# Side-chain replacements in a minibinder against a Pseudomonadota repressor

The target is a repressor from Pseudomonadota, possibly one domain of it.

Target sequence: MSEILPSSLPIPEFRKKKGRALARLDREQKMLESGPLGAERLLLNIAVDYMESHPNMSWDQALFAARAYLNRAHD

Starting binder sequence: SKELWKAAGKELQAFGRGLLKTLKKKINKALDKIDKMYIEAVKNGDKKLARKAERALDELRREIAKAISKIQAKVQAKADQLEAEVLAKEAQ

Folding the sequences together gives this model.
């Protein structure tokens, strides 16, 4: 069995789904942002989510993707 | 034979996802503790406790990197196990 490398990094916007999925994600983001370390909590949780969905992504790549996602979400 | 490789791939993916889900729970528990340190530090004007919370956060970042390395090693070992199982079944 070999790893399957993605041809390109996913664009963060493709991870969002319309309707009920977006509402669930918004509630999860609000929960993760609670407390004085809300931004760090959100960053680390999204980075783990990137690794979960992209098995060949390194931790540094996952952190970078998570920061890029959060920067676009906050425009 | 393709079905066996597909099933092994799905099992490996589930294994890795489970380990990452556990890591996420551990990260959140550690952040909850550090959050409490920051809240108490602000409440009491305790700069020493605030610095301790900062060091705990830095340590958490290092612990996450180490945990990721351990997870990757476990996933590789599981992949080797599943590969051996598929090859043994194909030899029957």
């Amino acid at each position: 069995m070999s790893e399957i490398l993605p041809s390109s990094l996913p664009i963060p916007e493709f991870r969002k789904k319309k309707g009920r999925a977006l509402a669930r994600l918004d509630r999860e983001q609000k929960m993760l942002e609670s407390g004085p370390l809300g931004a760090e909590r959100l960053l680390l949780n999204i980075a783990v989510d990137y690794m979960e969905s992209h098995p060949n992504m390194s931790w540094d790549q996952a952190l970078f993707a998570a920061r890029a996602y959060l920067n676009r979400a906050h425009d | 034979s393709k079905e066996l490789w597909k099933a092994a791939g799905k099992e490996l993916q589930a294994f890795g996802r489970g380990l990452l889900k556990t890591l996420k729970k551990k990260i959140n528990k550690a952040l909850d503790k550090i959050d409490k340190m920051y809240i108490e530090a602000v409440k009491n004007g305790d700069k020493k406790l605030a610095r301790k919370a900062e060091r705990a956060l830095d340590e958490l970042r290092r612990e996450i990197a180490k945990a990721i390395s351990k997870i990757q090693a476990k996933v590789q070992a599981k992949a080797d196990q599943l590969e051996a199982e598929v090859l043994a079944k194909e030899a029957q």

All complexes here were modeled and all binding outcomes predicted from them, not measured.

## Design 1: p.Leu57Trp

Leu57, on the binder's second helix, grazed the target's Leu37 and Glu40. With p.Leu57Trp, predicted affinity fell steeply. No reliable pose emerged, so contacts could not explain the drop, and the starting binder remained the running best.

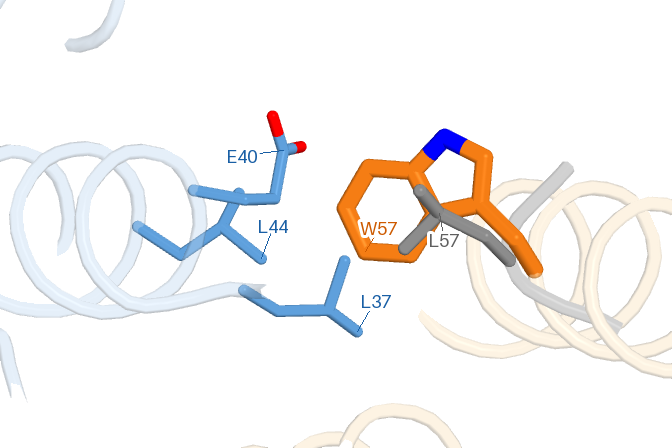
The p.Leu57Trp variant is laid onto the earlier pose, with the old side chain gray, the new one orange and target Leu37, Glu40 and Leu44 blue. The close-ups each come from a single predicted structure, whose polar contacts are dashed; the text counts only contacts that most of the models share.

## Design 2: p.Ala65His

Ala65, also on the second helix, had no stable target contact. Compared with the running best, p.Ala65His was predicted to reduce affinity and was dropped. Its placement was uncertain; a polar ring may be awkward to accommodate here.

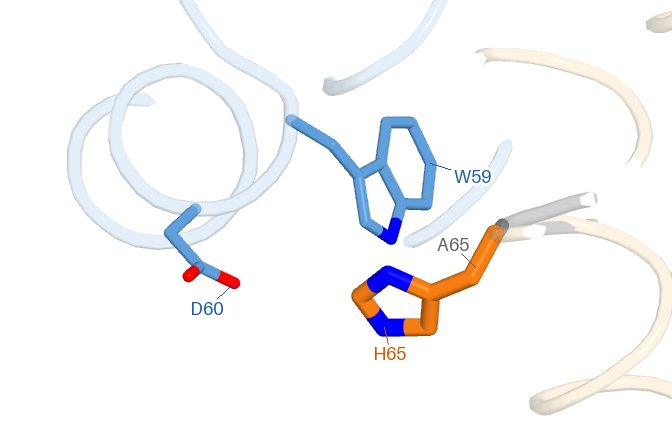
Replacement p.Ala65His is shown with target Trp59 and Asp60.

## Design 3: p.Asp35Asn/p.Asp80Lys

On the binder's first helix, Asp35 lay against the target's Pro36 and Leu37, hydrogen-bonded to the Leu37 backbone and formed a salt bridge with Arg41. Binder Asp80 had no lasting contact. The computed verdict was improved binding, and the pair became the running best.

The pose shifted, setting Asn35 against the target's Gly35 and Pro36, while Lys80 still lacked a partner. A neutral amide may suit this loop, or the change in overall charge may have helped; neither replacement was tested alone.

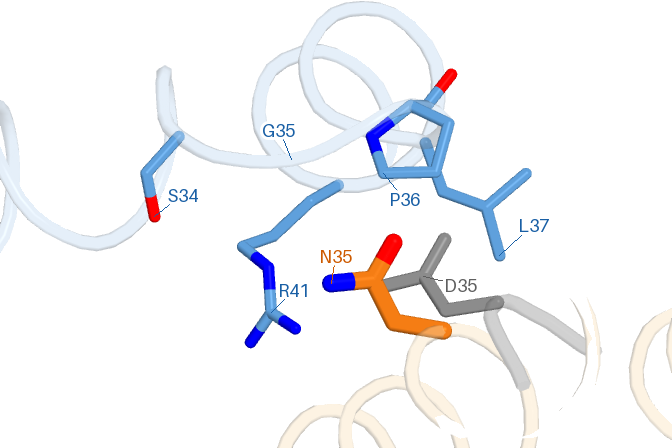
Replacement p.Asp35Asn is shown with target Gly35, Pro36, Leu37 and Arg41.

## Design 4: p.Leu31Phe/p.Asp32Leu

Both first-helix residues met the target's Arg41, Leu31 by packing and Asp32 through a salt bridge. The predicted effect on binding was strongly unfavorable, and the pair was discarded. No dependable pose was found. Removing the arginine's charge partner, crowding it with a ring, or both could have been responsible.

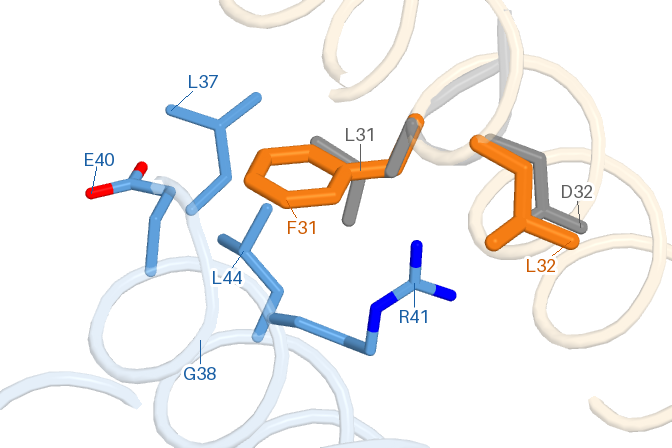
The p.Leu31Phe/p.Asp32Leu variant is laid onto the earlier pose near target Leu37, Arg41 and Leu44.

## Design 5: p.Asn28Gln/p.Asn35Tyr

The binder's Asn28, on the first helix, hydrogen-bonded to the target's Arg41 and Asn45, and its Asn35 rested on Gly35 and Pro36. Modeling suggested much poorer binding, so neither replacement was kept. The binder could not be placed with confidence. Both new side chains were longer, and either might have overshot its partners.

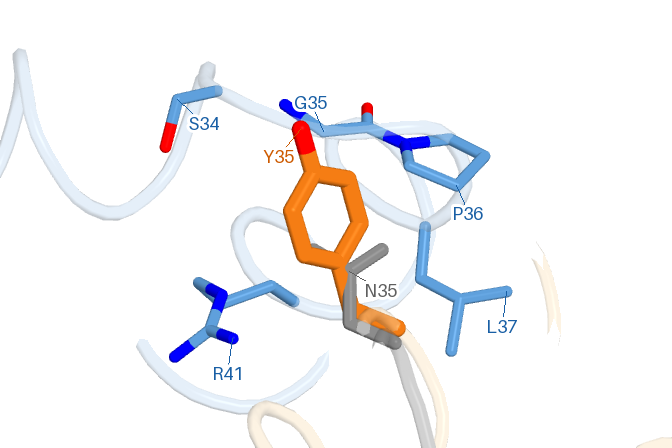
Replacement p.Asn35Tyr is laid onto the earlier pose near target Gly35, Pro36 and Leu37.

## Design 6: p.Tyr38Phe/p.Ile39Phe

Late in the binder's first helix, Tyr38 leaned on the target's Pro36, which Ile39 only brushed. With both replaced, the binder was predicted to be a looser partner, and the running best stood.

In a shifted pose, Phe38 contacted the target's Pro36 and Leu37, and Phe39 its Gly35 and Pro36. The added packing did not explain the decline, though the shift may have contributed.

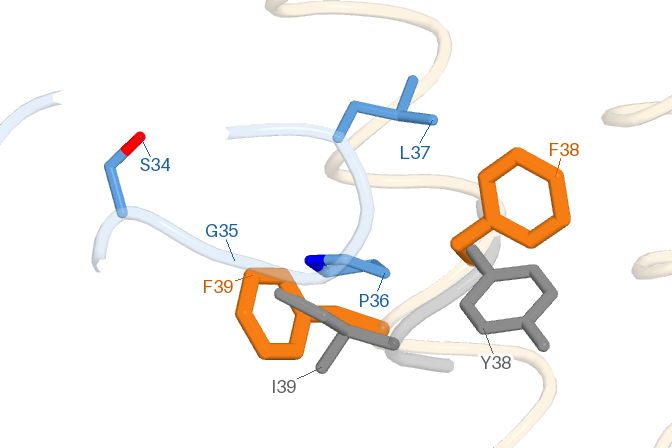
Replacements p.Tyr38Phe/p.Ile39Phe are shown with target Gly35, Pro36 and Leu37.

## Design 7: p.Asn28Asp

Binder Asn28 hydrogen-bonded to the target's Arg41 and Asn45. With p.Asn28Asp, predicted affinity dropped sharply, and the design was set aside without a credible pose. An acid beside an arginine looks attractive, but aspartate only accepts hydrogen bonds. The site may need asparagine's ability to donate them too.

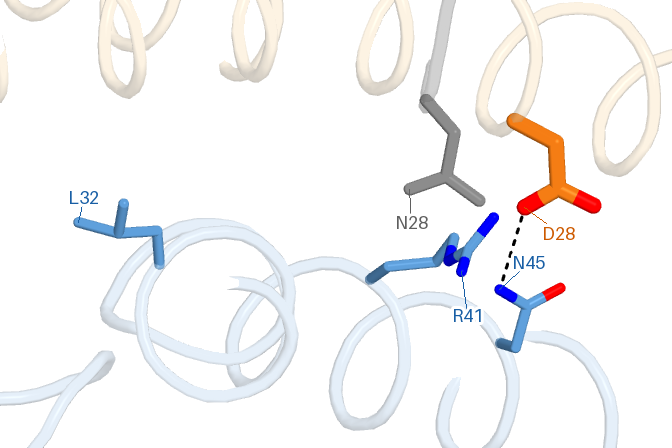
Replacement p.Asn28Asp is shown with target Arg41 and Asn45.

## Design 8: p.Gly16Asn

Gly16, on the binder's first helix, made no consistent target contact. The p.Gly16Asn replacement was predicted to enhance affinity greatly and joined the running best.

Asn16 only skimmed the target's Met51, Glu52 and Pro55, but other contacts appeared. Binder Lys24 gained a salt bridge to Glu52, and binder Asn35 and Gln72 hydrogen-bonded to the backbones of target Leu37 and Met57, respectively. Replacing a flexible glycine may have steadied the helix and seated the whole interface better.

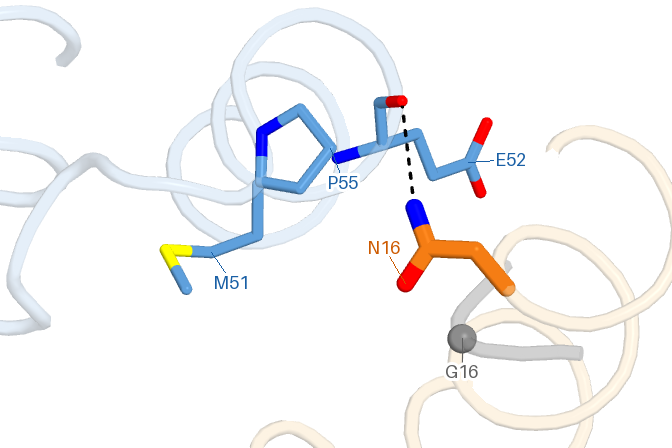
Replacement p.Gly16Asn is shown with target Met51, Glu52 and Pro55.

## Design 9: p.Asn35Trp

Binder Asn35 now lay on the target's Gly35 and Pro36 and hydrogen-bonded to the Leu37 backbone. The computed verdict was worsened binding, so asparagine stayed.

Trp35 contacted the target's Leu32, Glu33 and Leu37 in a shifted pose. The binder lost its packing of Tyr38 on Leu37 and Ile39 on Pro36, along with the bridge from Lys24 to Glu52. The large ring probably pushed the helix off the loop.

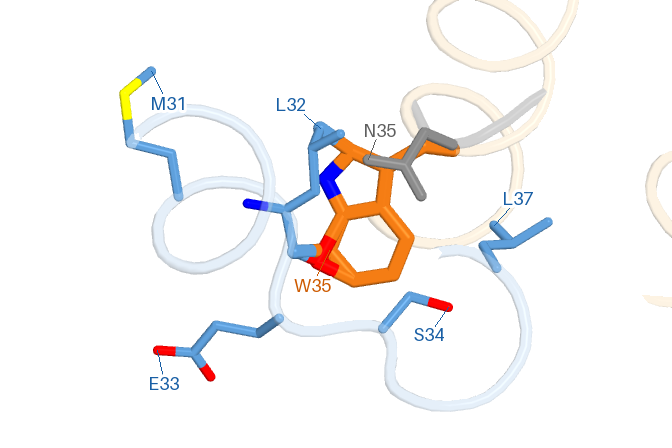
For p.Asn35Trp, the old binder is laid onto the new pose near target Leu32, Glu33 and Leu37.

## Design 10: p.Asn16Tyr

Binder Asn16 lightly touched the target's Met51, Glu52 and Pro55. The predicted effect of p.Asn16Tyr was negligible, and it was not adopted.

Tyr16 packed against the target's Met51 and Pro55, but the pose moved, and binder Lys24 and Gln72 lost their links to Glu52 and Met57. Having a side chain here seemed to matter more than its identity.

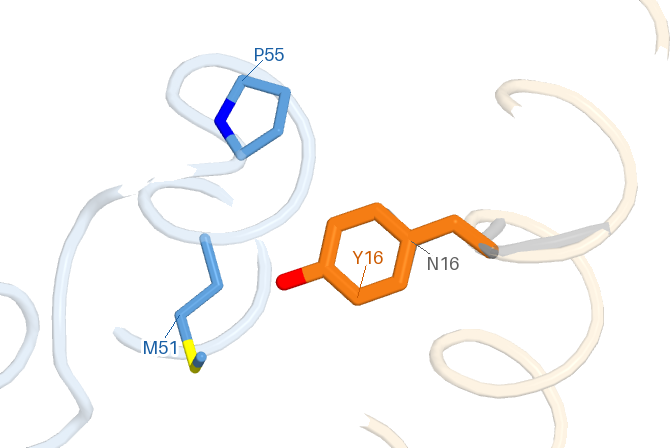
For p.Asn16Tyr, the old binder is laid onto the new pose near target Met51 and Pro55.

## Design 11: p.Lys24Ser/p.Asn28His

The binder's first-helix Lys24 lay across the target's Asn45 and Val48 and formed salt bridges with Asp49 and Glu52. Binder Asn28 hydrogen-bonded to Arg41 and Asn45. Modeling suggested far poorer binding, and the pair was rejected.

No trustworthy pose resulted. Serine lacks lysine's reach and charge, and histidine is bulkier than asparagine, so either could have disrupted this polar patch.

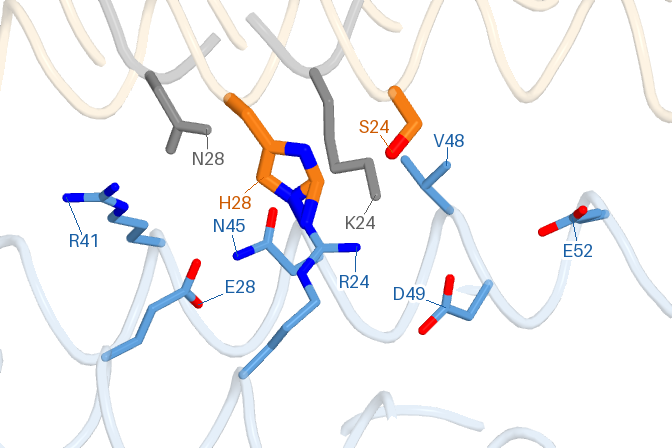
Replacements p.Lys24Ser/p.Asn28His are shown with target Arg41, Asn45, Val48, Asp49 and Glu52.

## Design 12: p.Asn28His/p.Ile68Leu

Binder Asn28 linked the target's Arg41 and Asn45, while Ile68, on the second helix, covered the target's Met51 and Trp59. The variant was predicted to be a much looser partner and went no further.

Leu68 kept the same neighbors. His28 packed on the target's Met31 and Arg41 and hydrogen-bonded to the latter, but no longer to Asn45. Binder Lys24 also lost its bridge to Glu52. Histidine was the likelier cause, although it was not tested alone.

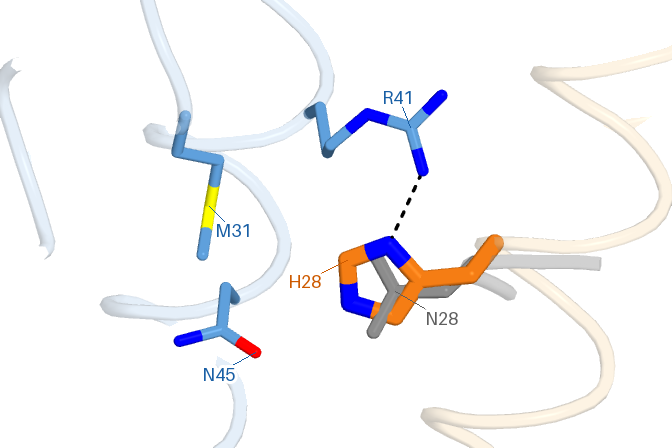
Replacement p.Asn28His is shown with target Met31, Arg41 and Asn45.

## Design 13: p.Arg17Tyr

Arg17, on the binder's first helix, made only glancing contact with the target's Glu52. With p.Arg17Tyr, predicted affinity was preserved, and the running best stood. Tyr17 rested against the same glutamate, suggesting that a positive charge added little here.

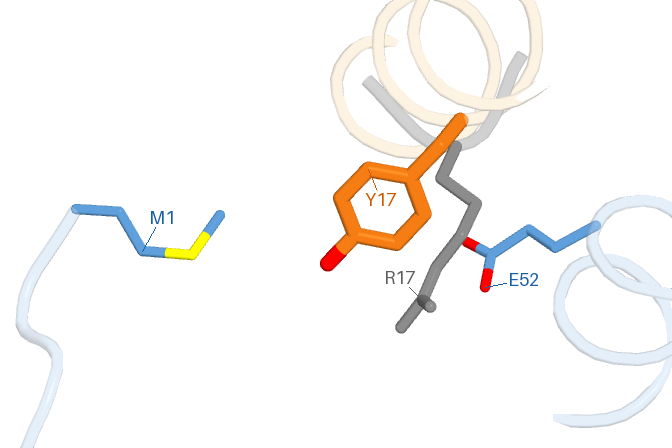
Replacement p.Arg17Tyr is shown with target Met1 and Glu52.

## Design 14: p.Leu20Ala

The binder's first-helix Leu20 nestled against the target's Val48, Met51 and Glu52. Compared with the running best, p.Leu20Ala was predicted to leave affinity about the same and was not retained.

Ala20 reached only Glu52, and binder Lys24 lost its bridge to that residue. However, binder Leu23 took up packing on Val48, and Asn28 gained a backbone hydrogen bond with target Arg41, which may have compensated.

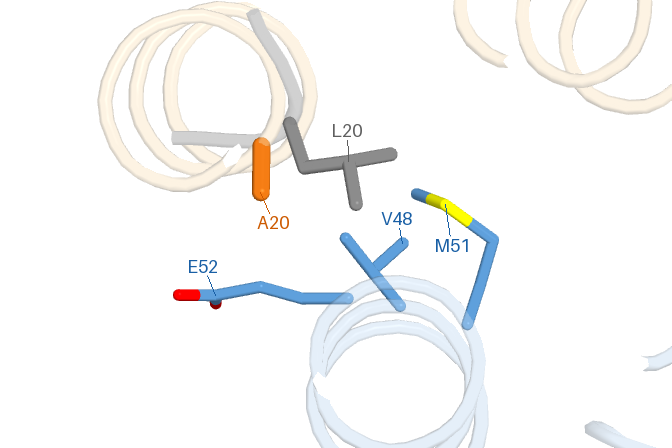
Replacement p.Leu20Ala is shown with target Val48, Met51 and Glu52.

## Design 15: p.Ile39Val/p.Ala65Leu

Binder Ile39 sat on the target's Pro36, and binder Ala65 now just reached Trp59. The computed verdict was steady binding, so the pair was not carried forward.

Val39 kept the proline contact, Leu65 packed on Trp59, and binder Asn16 gained a hydrogen bond to the target's Met51 backbone. Aliphatic side chains appeared acceptable at both sites.

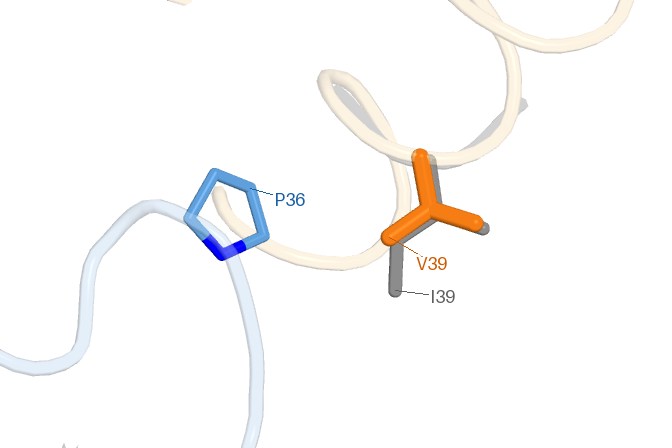
For p.Ile39Val, the old binder is laid onto the new pose near target Pro36.

## Design 16: p.Leu57Trp

In the running best, binder Leu57 packed against the target's Glu40. The predicted effect of p.Leu57Trp was favorable, making this the new running best.

Trp57 spanned the target's Leu37, Glu40 and Leu44, apparently outweighing the loss of binder Arg61's salt bridge to Glu40. The same replacement had fared very badly in Design 1. The intervening p.Gly16Asn/p.Asp35Asn/p.Asp80Lys may have seated the binder so that the ring could reach the leucines.

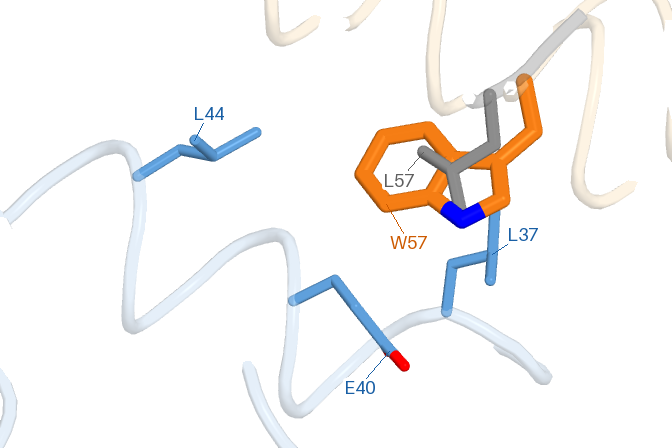
Replacement p.Leu57Trp is shown with target Leu37, Glu40 and Leu44.

## Design 17: p.Asn35Glu

Binder Asn35 still contacted the target's Gly35, Pro36 and Leu37 backbone. Modeling suggested much poorer binding for p.Asn35Glu, which was discarded.

Glu35 packed on the target's Leu37 and formed a salt bridge with Arg41, but gave up the backbone hydrogen bond. Binder Lys24, Trp57 and Gln72 lost contacts with Glu52, Leu37 and Met51, respectively. As in Design 3, the version with this salt bridge fared worse, suggesting that a close, neutral fit to the loop mattered more.

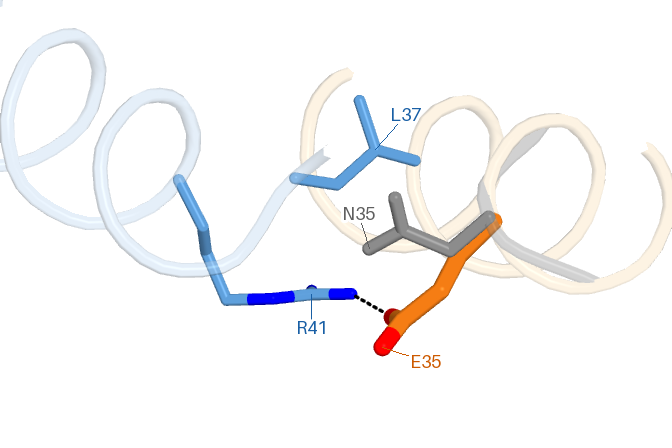
For p.Asn35Glu, the old binder is laid onto the new pose near target Leu37 and Arg41.

## Design 18: p.Lys6Glu/p.Ile68Ala

Lys6, early in the binder's first helix, had no stable target contact, while binder Ile68 lay on Met51 and Trp59. The variant was predicted to be an essentially unchanged partner and was not kept.

Glu6 found no partner, and Ala68 retained both neighbors. Binder Asn16 and Gln72 gained hydrogen bonds to the target's Glu52 and Asn56 backbones, respectively, though Gln72 left Met51. Binder Arg17 replaced Lys24 in the salt bridge to Glu52. These exchanges may have balanced out.

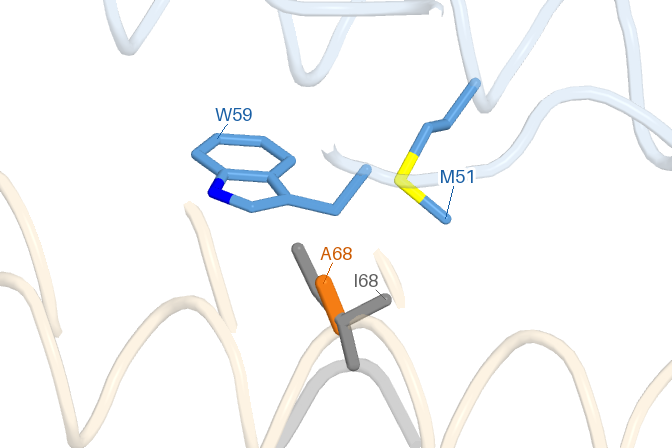
Replacement p.Ile68Ala is shown with target Met51 and Trp59.

## Design 19: p.Ile68Ala

Binder Ile68 covered the target's Met51 and Trp59. With p.Ile68Ala alone, predicted affinity was preserved, and the running best stood.

Ala68 still touched both. Binder Asn16 and Gln72 made the same new backbone hydrogen bonds as in Design 18, Asn16 packed on Pro55, and Gln72 again left Met51. Isoleucine's bulk thus seemed dispensable.

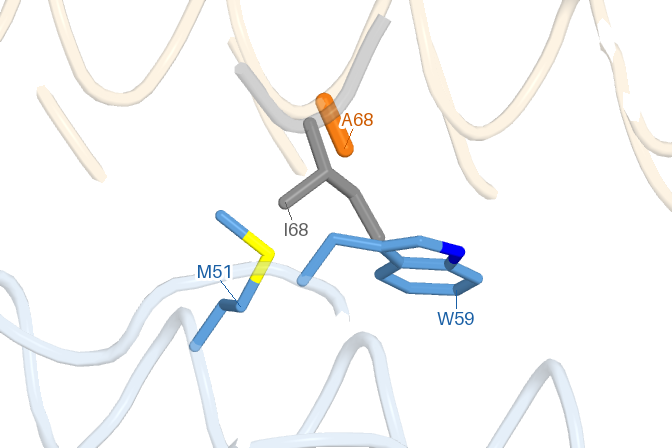
For p.Ile68Ala, the old binder is laid onto the new pose near target Met51 and Trp59.

## The overall best design

Design 16, carrying p.Gly16Asn/p.Asp35Asn/p.Leu57Trp/p.Asp80Lys, was the best. It had a confidently modeled interface and was predicted to bind far better than the starting binder.

Final binder sequence: SKELWKAAGKELQAFNRGLLKTLKKKINKALDKINKMYIEAVKNGDKKLARKAERAWDELRREIAKAISKIQAKVQAKAKQLEAEVLAKEAQ

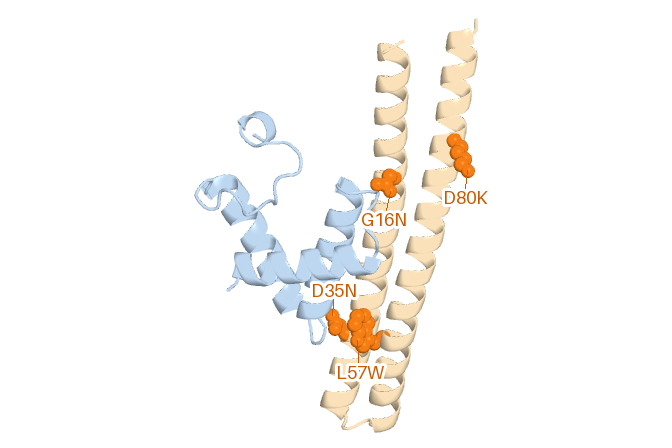
The final complex is shown with the target pale blue, the binder pale orange and side chains differing from the start as orange spheres.

## What this target wants from a binder

The predictions favored keeping the binder's polar center: Lys24 facing the target's Asp49 and Glu52, Asn28 linking Arg41 and Asn45, and Asp32 paired with Arg41 beside binder Leu31. Every design that altered these fared far worse, although only Asn28 was replaced alone.

At the target's Gly35–Leu37 loop, they favored a small, neutral amide at binder position 35, with Ile34, Tyr38 and Ile39 packing nearby. Binder position 16 did better with a side chain, whether asparagine or tyrosine. Tryptophan at binder position 57 suited the target's Leu37 and Leu44, but only after the earlier replacements. Binder Ile27 and Ile64 also covered Leu44 but went untested, while binder positions 17, 20 and 68 tolerated substantial change.

The models argued against an acid at binder position 28, glutamate or a large ring at 35, histidine at 65 and paired phenylalanines at 38 and 39. Added packing or a new salt bridge was not enough by itself to improve predicted binding.